Scientist: The target is a hemerythrin-like domain-containing protein from Desulfosarcina alkanivorans, and the binder is a nanobody. The site is an awkward mix: greasy and aromatic side chains on helices, with charged groups among them. A binder has to fill the greasy parts without leaving the charges unpaired. Here are the chains, each numbered straight along its length.

Target: MTVPFANFNPPPYHVLFTGAPMYYSYFSTGSLRIDSEHANIDSMIDLCRSKSGNWIPTARILVSAFVNHLDSEEKICREEGLAMTREHLAEHQLLKSRLALIDRQVVNHDLEKNVFLSMLRDILFYHISNFDKQLNPA

Starting nanobody: QVQLVESGGGLVQVGGSLRLSCVVSGSTSNGNILGWYRQAPGKRREMVADIFMSGAALYAGSVKGRFTISRDNAKKTSYLQMNNVKPEDTGVYYCRLNTRSSYWGQGTQVTVSS

The two are predicted to dock like this:
Amino acid sequence: MTVPFANFNPPPYHVLFTGAPMYYSYFSTGSLRIDSEHANIDSMIDLCRSKSGNWIPTARILVSAFVNHLDSEEKICREEGLAMTREHLAEHQLLKSRLALIDRQVVNHDLEKNVFLSMLRDILFYHISNFDKQLNPA
Amino acid sequence: QVQLVESGGGLVQVGGSLRLSCVVSGSTSNGNILGWYRQAPGKRREMVADIFMSGAALYAGSVKGRFTISRDNAKKTSYLQMNNVKPEDTGVYYCRLNTRSSYWGQGTQVTVSS
Repeated sequence: MTVPFANFNPPPYHVLFTGAPMYYSYFSTGSLRIDSEHANIDSMIDLCRSKSGNWIPTARILVSAFVNHLDSEEKICREEGLAMTREHLAEHQLLKSRLALIDRQVVNHDLEKNVFLSMLRDILFYHISNFDKQLNPA
Repeated sequence: QVQLVESGGGLVQVGGSLRLSCVVSGSTSNGNILGWYRQAPGKRREMVADIFMSGAALYAGSVKGRFTISRDNAKKTSYLQMNNVKPEDTGVYYCRLNTRSSYWGQGTQVTVSS
């Protein structure tokens, strides 16, 4: 099996968030397209968690999807007239660098699966809460 | 109100060691990431190390094996142990707390001299 890419059954990422600080639904960005991409990343986290065998290929696809989401977010903001601050753009570059290092550690078998997924969930949560919430026009 | 205060910066000889500290006040949020970043003159700010609630640490390639990040949750403190320092480690080191909001310290200068 090469890639179970884009299996976007839109529930139940709630399973991922029920045992943790669950404010994700409180942090809608005001953009349905951006919110949908966040939900897709959550679904891919669930997919990776469910792998009983070699999870590494799925994890690499997830990291790539996260990187692509950052670029897509910039495009969506331009198309919907949402201002993205210089600080927000700089954060995207820092996140890409962090994600590249995580990808290397995944390839090198330096991370346990649950640790990797916890890192990505923490990154997604803090990025939405710190930056993407600020996209809502006043 | 969350505040981050760095300390431990200063002058250090090439090959020497230095320990930076970052004390966090006012924060009680779970699911946070504590990090150290640095900025050399004329360069972009770069990630040095992150430490997650799990205790896992992520390092920039240029410091892996020489620097160690740790956290003491009881003291609300992050540490960066810098060993075998090199001239390229010179810069302002910033502590960062990622939680529901992103918080930065004011920075502490590290200067590596021969």

Colleague: Both the structures and the binding outcomes we discuss are computed, not measured: each effect on binding is a prediction, judged from a modelled complex and how good its interface looks. The starting design serves as the baseline. Its Asp50 pairs with the target's Arg98, Leu58 sits in a greasy patch around Leu101 and Ile102, and its third CDR loop runs along Tyr126 and Asn130.

Scientist: The first candidate combines Gly31Met in CDR1, Ala56Leu in CDR2 and Asn98Ala in CDR3. Gly31 lies lightly against the target's Asp122, Ala56 lightly against Val115 and Met119, and Asn98 packs on Tyr126. Should I expect this trio to boost binding?

Colleague: No, expect a plain decline. The model gives no pose reliable enough to read new contacts from. Perhaps the larger Leu56 crowds its neighbors, but the three changes can't be separated. The baseline stays.

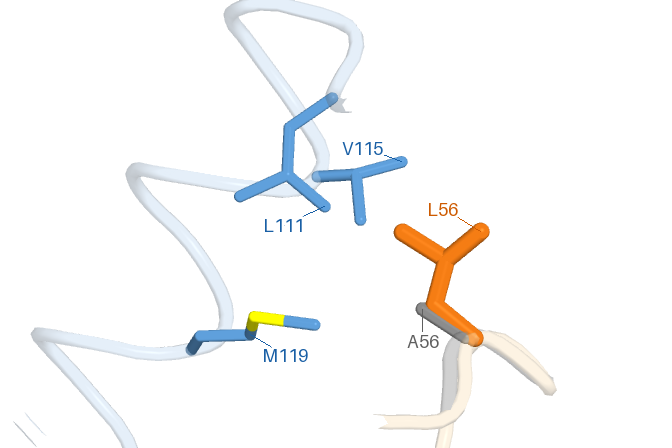
Ala56Leu near the target's Leu111, Val115 and Met119, with the old side chain gray, the new one orange and the target blue. Throughout, dashed lines are the polar contacts of just the one model drawn; the description keeps to bonds found in a majority of the models.

Scientist: Next, Ala57Pro and Leu58Phe in CDR2 with Thr99His in CDR3. Ala57 grazes the target's Gln105, Leu58 packs on Arg98, Leu101, Ile102 and Gln105, and Thr99 has a backbone hydrogen bond to Asn130. Pick the right word for this candidate's binding: stronger or weaker?

Colleague: Weaker, by a plain margin in the prediction. Again the pose is too uncertain for contacts to be trusted. Phe58 may be too bulky for the space Leu58 fills, though its partners could share the blame. The baseline is unchanged.

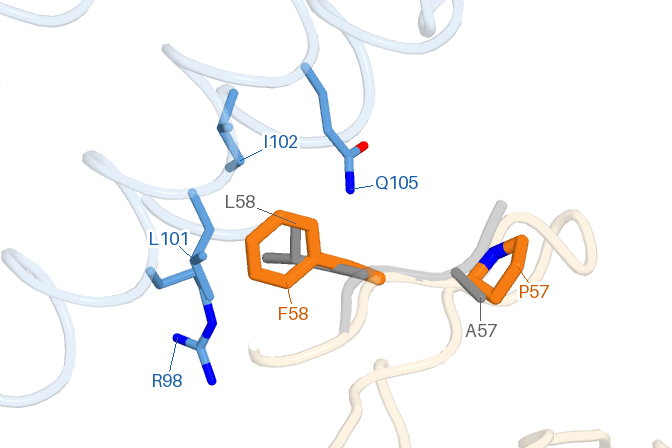
Leu58Phe and Ala57Pro beside the target's Arg98, Leu101, Ile102 and Gln105.

Scientist: Now Leu58His, with Arg96Lys and Asn98Leu in CDR3. Leu58 fills the same greasy patch. Arg96 forms a salt bridge with the target's Glu91 but sits near the like-charged Arg98, and Asn98 packs on Tyr126. With these substitutions, is binding to the target tightened or loosened?

Colleague: Loosened a great deal, by the look of the prediction, and no dependable pose emerges. A more polar His58 probably suits the greasy patch poorly, but this set doesn't isolate it. We keep the baseline.

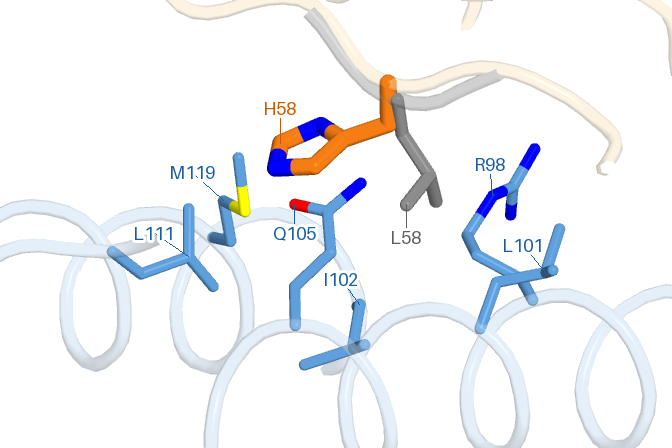
Leu58His and the target's Arg98, Leu101, Ile102, Gln105, Leu111 and Met119.

Scientist: Please excuse the basic question, but what does Gly31Ile alone do to affinity for the target? Gly31, in CDR1, has just that light touch on Asp122.

Colleague: It leaves predicted affinity about where it was. Ile31 finds no lasting contact with the target in this model, so its added greasy surface probably goes unused. The baseline still has Gly31.

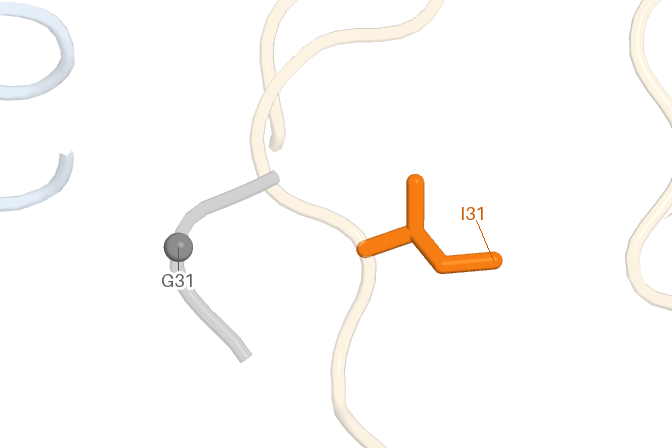
Gly31Ile, with the old binder laid onto the new pose and no target residue near enough to be drawn.

Scientist: Is Phe52Ala a gain-of-affinity substitution? Phe52, in CDR2, packs on the target's Met119.

Colleague: No, it plainly reduces predicted affinity, and the pose becomes unreliable. Since this is a single change, the loss belongs to position 52. Ala is likely too small to replace the greasy surface of Phe. Phe52 stays in the baseline.

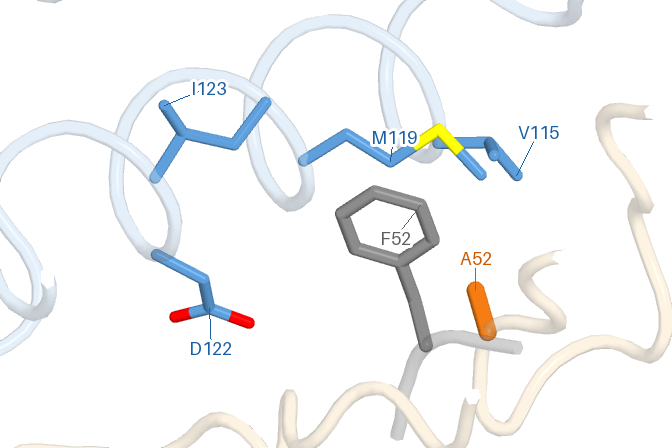
Phe52Ala near the target's Val115, Met119, Asp122 and Ile123.

Scientist: The next candidate has three CDR2 substitutions: Asp50Trp, Leu58Ser and Tyr59Phe. Asp50 forms the salt bridge with the target's Arg98, Leu58 packs in its patch, and Tyr59 brushes Leu101. Should I expect a boost?

Colleague: No, expect a large decline in predicted binding, with no pose worth interpreting. Trp50 can't offer the negative charge that Asp50 gives Arg98, which may be part of the cost. Ser58 and Phe59 could contribute too. The baseline holds.

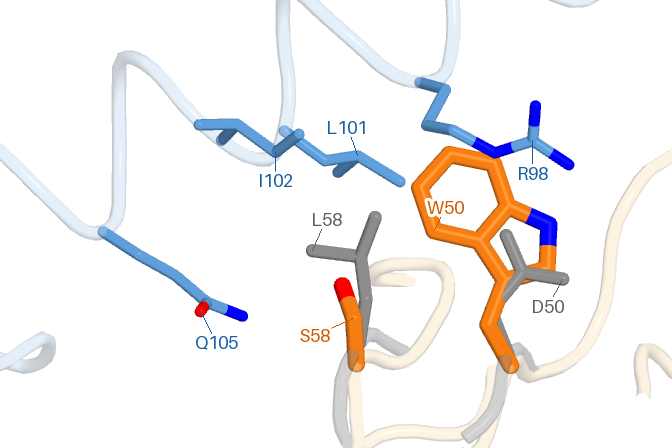
Leu58Ser and Asp50Trp beside the target's Arg98, Leu101, Ile102 and Gln105.

Scientist: Now Gly31Ile returns, joined by Met53Leu in CDR2 and Asn98Ser in CDR3. Met53 has no settled contact, while Asn98 packs on Tyr126. Stronger or weaker?

Colleague: Stronger, and by a large predicted margin. The binder shifts. Ile31 now packs on the target's Phe125, Tyr126 and Ser129, and its backbone hydrogen-bonds to Asn130. Ser54 gains hydrogen bonds to Asp122, while Arg96 loses its salt bridge with Glu91. Greasy contact by Ile31 probably helps, but Gly31Ile alone does nothing for the start, so credit stays with the trio. All three join the baseline.

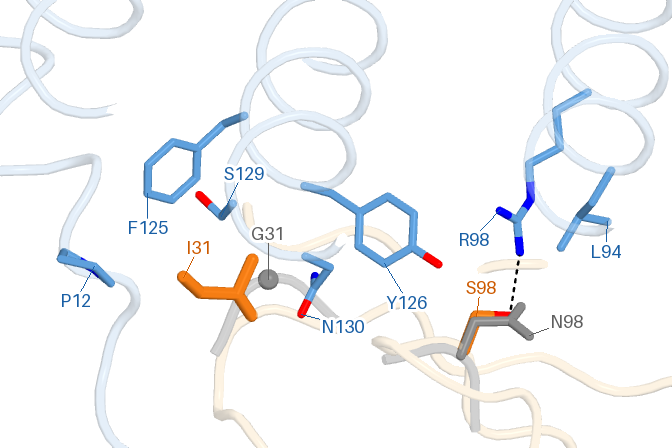
Gly31Ile and Asn98Ser near the target's Pro12, Leu94, Arg98, Phe125, Tyr126, Ser129 and Asn130.

Scientist: From that new baseline, take Ser27Thr, Ser29Asp and Asn30Pro, all in CDR1. Ser27 and Ser29 have no steady contact, and Asn30 lightly meets the target's Pro4. Is binding tightened or loosened?

Colleague: Loosened, by a large predicted margin. None of the new side chains gains a steady contact, and neighboring Ile31 loses its packing on Phe125, Tyr126 and Ser129. The rigid Pro30 may disturb the loop, though the set leaves that open. The baseline stays put.

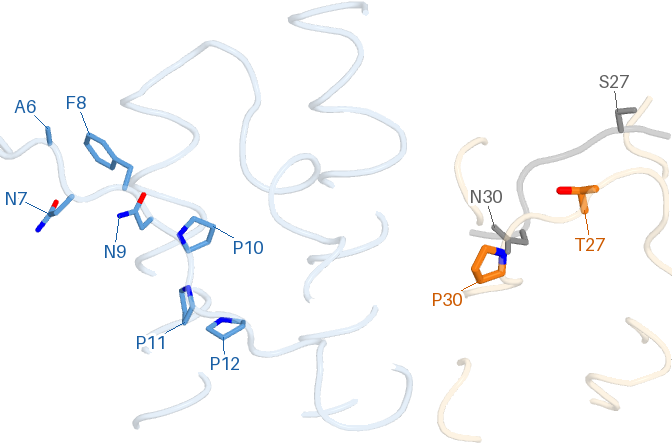
Asn30Pro and Ser27Thr near the target's Ala6, Asn7, Phe8, Asn9, Pro10, Pro11 and Pro12.

Scientist: What does the combination of Ser29Met in CDR1, Ala57Leu in CDR2 and Tyr103Leu in CDR3 do to affinity? Ala57 lightly touches the target's Met119; the other two have no steady contact.

Colleague: It reduces it plainly, according to the models. Leu57 still makes just a light contact with Met119, and the other new residues make none. The pose moves, restoring Tyr37's contacts with Leu94 and Arg98 but costing Ile31 its packing. That loss may outweigh the gain. Nothing is carried forward.

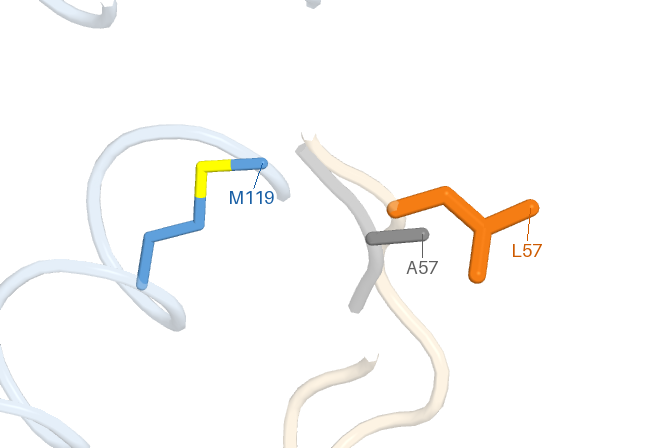
Ala57Leu and the target's Met119.

Scientist: Is Thr28Val, in CDR1, a gain-of-affinity substitution? Thr28 has no steady contact with the target.

Colleague: No, predicted affinity drops sharply. Val28 makes no steady contact either, but Ile31 loses its hold on Tyr126, Ser129 and Asn130. Why so small a change should do that isn't clear from the contacts. Thr28 remains.

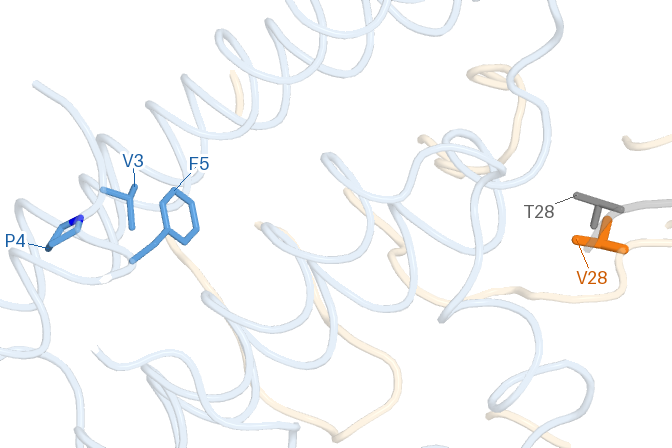
Thr28Val near the target's Val3, Pro4 and Phe5.

Scientist: Next come Ile31Leu in CDR1, with Ser101Asn and Tyr103Phe in CDR3. Ile31 packs on Phe125, Tyr126 and Ser129, while Ser101 and Tyr103 lack steady contacts. Should I expect a boost?

Colleague: No, expect a large decline in predicted binding. The binder adopts a different pose, in which Leu31 has no steady contact and Asn101 lightly meets the target's Asn130. Losing the greasy contacts at 31 probably hurts, but which substitution causes the move is unknown. The baseline remains.

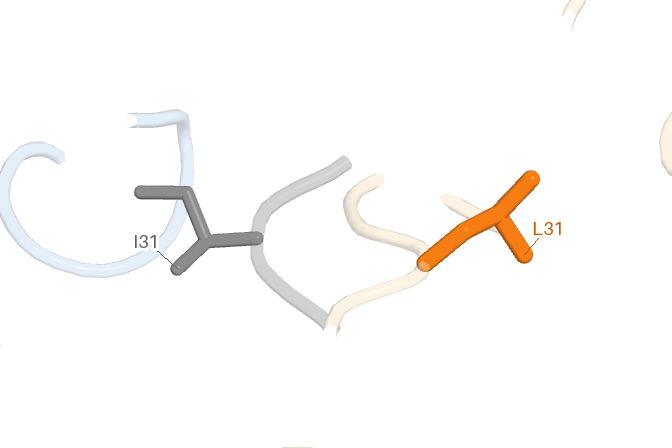
Ile31Leu, with the old binder laid onto the new pose and no target residue near enough to be drawn.

Scientist: Now Asn30Asp in CDR1, Leu58Asp in CDR2 and Ser101Gln in CDR3. Asn30 touches Pro4 lightly, Leu58 packs on Arg98, Leu101, Ile102 and Met119, and Ser101 has no steady contact. Stronger or weaker?

Colleague: Weaker, by a large predicted margin, with no trustworthy pose. A charged Asp58 is probably a poor match for the greasy side chains there, though the other two changes may matter. Leu58 stays.

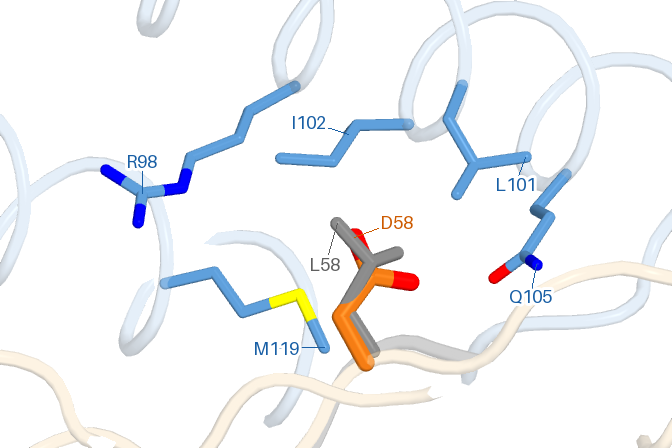
Leu58Asp beside the target's Arg98, Leu101, Ile102, Gln105 and Met119.

Scientist: Then take Leu58Phe by itself, with Leu58 in that same patch. Is binding tightened or loosened?

Colleague: Loosened considerably, by the look of the prediction, and the pose is again unreliable. Here position 58 alone is responsible. Phe is greasy too, so size or shape is the likelier problem. The baseline keeps Leu58.

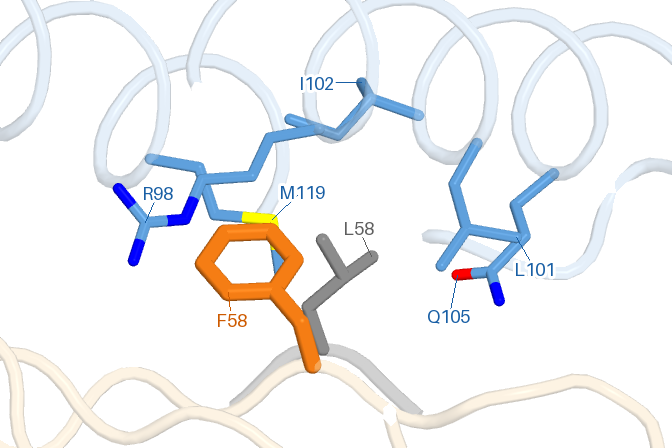
Leu58Phe beside the target's Arg98, Leu101, Ile102, Gln105 and Met119.

Scientist: What does Phe52Trp do to affinity? In this baseline, Phe52 packs on the target's Met119, Asp122 and Ile123.

Colleague: It reduces it, plainly, in the prediction. Trp52 packs on the same three residues, and Lys64 gains a salt bridge with Asp110, yet Ile31 loses its packing. The larger ring may push the binder out of its preferred pose. Phe52 stays.

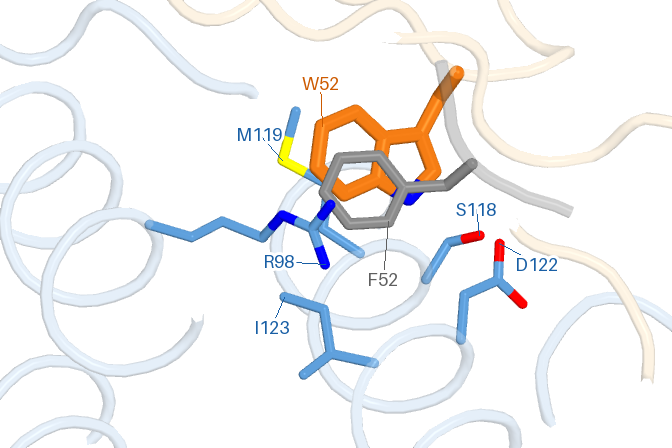
Phe52Trp near the target's Arg98, Ser118, Met119, Asp122 and Ile123.

Scientist: Is Thr99Ser, in CDR3, a gain-of-affinity substitution? Thr99 has a backbone hydrogen bond to the target's Tyr126 and a side-chain one to Asn130.

Colleague: No, it greatly reduces predicted affinity. Ser99 has a backbone hydrogen bond to Asn130 instead, and the pose shifts so that Ile31 loses its packing. Ser keeps the hydroxyl but lacks Thr's methyl, so that small greasy group may matter. Thr99 remains.

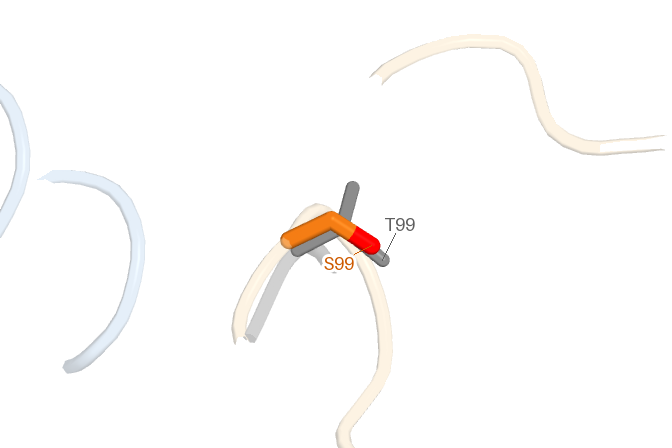
Thr99Ser, with the old binder laid onto the new pose and no target residue near enough to be drawn.

Scientist: Should I expect Ser101Thr, also in CDR3, to boost binding? Ser101 has no steady contact.

Colleague: Yes, a large boost is predicted. Thr101 makes no steady contact itself, but the pose shifts: Tyr37 gains a hydrogen bond to the target's Arg98, and Asp50 now packs on Arg98. Ile33 stops packing there, and Thr99 loses its side-chain bond to Asn130. The effect seems indirect, and the contacts don't fully explain it. Thr101 joins the baseline.

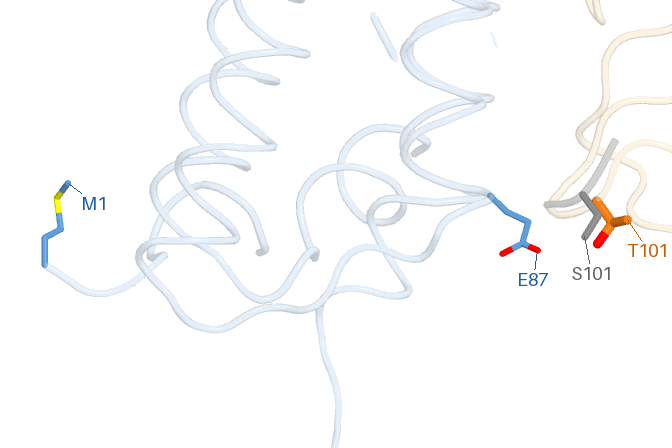
Ser101Thr near the target's Met1 and Glu87.

Scientist: Now three CDR2 substitutions: Asp50Gly, Phe52Asp and Leu53Phe. Asp50 packs on and pairs with Arg98, Phe52 packs on Met119, Asp122 and Ile123, and Leu53 packs on Phe125. Stronger or weaker?

Colleague: Weaker, by a large predicted margin. The binder settles elsewhere, with Asp52 pairing with the target's Lys51 and Phe53 packing on Pro57. Gly50 has no charge for Arg98, which probably weakens the original pose, but no single change can be blamed. The baseline holds.

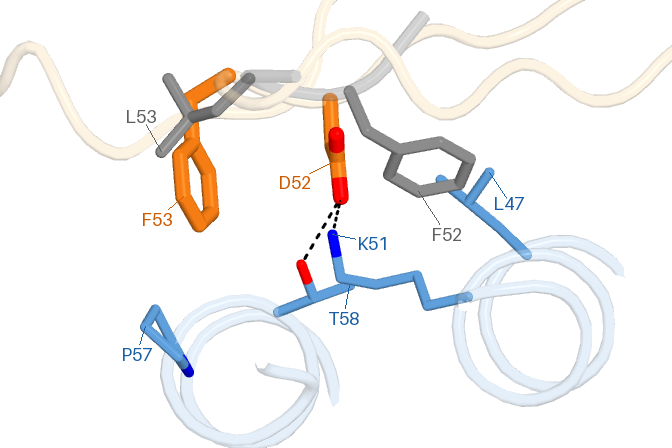
Phe52Asp and Leu53Phe near the target's Leu47, Lys51, Pro57 and Thr58.

Scientist: Next, Ile31Ser and Ile33Leu in CDR1 with Tyr59Val in CDR2. Ile31 has its packing and backbone bond, Ile33 packs on Tyr126, and Tyr59 has a backbone hydrogen bond to Gln105. Is binding tightened or loosened?

Colleague: Loosened, by a large predicted margin. Ser31 hydrogen-bonds to Ser129 and Asn130 but packs on Phe125 alone; Leu33 touches Tyr126 lightly; Val59 keeps the backbone bond. Polar Ser31 probably can't replace the lost greasy contact, though the trio isn't separable. The baseline stands.

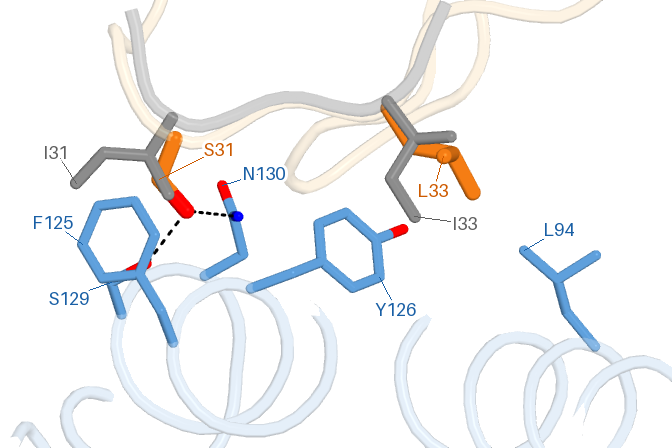
Ile31Ser and Ile33Leu near the target's Leu94, Phe125, Tyr126, Ser129 and Asn130.

Scientist: So which design comes out best overall?

Colleague: The baseline carrying Gly31Ile, Met53Leu, Asn98Ser and Ser101Thr, predicted to bind far better than the start.

Final nanobody: QVQLVESGGGLVQVGGSLRLSCVVSGSTSNINILGWYRQAPGKRREMVADIFLSGAALYAGSVKGRFTISRDNAKKTSYLQMNNVKPEDTGVYYCRLSTRTSYWGQGTQVTVSS

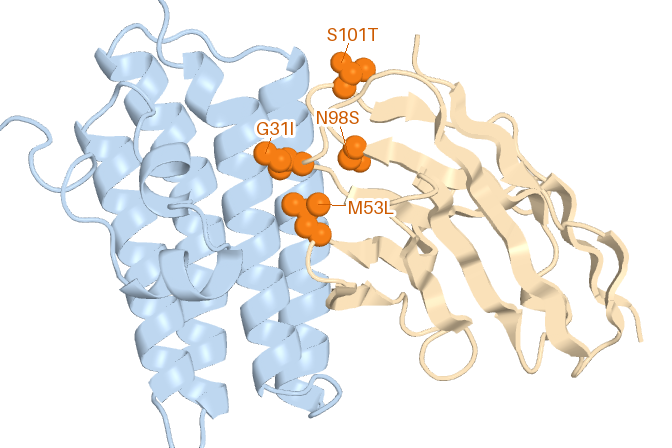
The whole final complex, with the target pale blue, the binder pale orange and the side chains that differ from the start as orange spheres.

Scientist: What does this target want from a binder?

Colleague: The predictions favor a medium-sized greasy side chain at 58, where Leu meets Leu101, Ile102 and Met119. Phe alone fails there, and His, Ser and Asp fail in mixed sets. Position 52 favors Phe against Met119 and Ile123: Ala and Trp each do worse alone. At 50, an acid suits Arg98, though its replacements were never tested singly.

Ile31 looks valuable against Phe125 and Tyr126, but only once the pose lets it reach them. Thr is favored at both 99 and 101, each supported by a single substitution. Ser98 and Leu53 belong to a successful trio, so their own shares are unknown.

Avoid disturbing CDR1 around 27 to 30. Thr28Val shows that a residue without steady contact can still matter, so judge a substitution by what it does to the whole pose.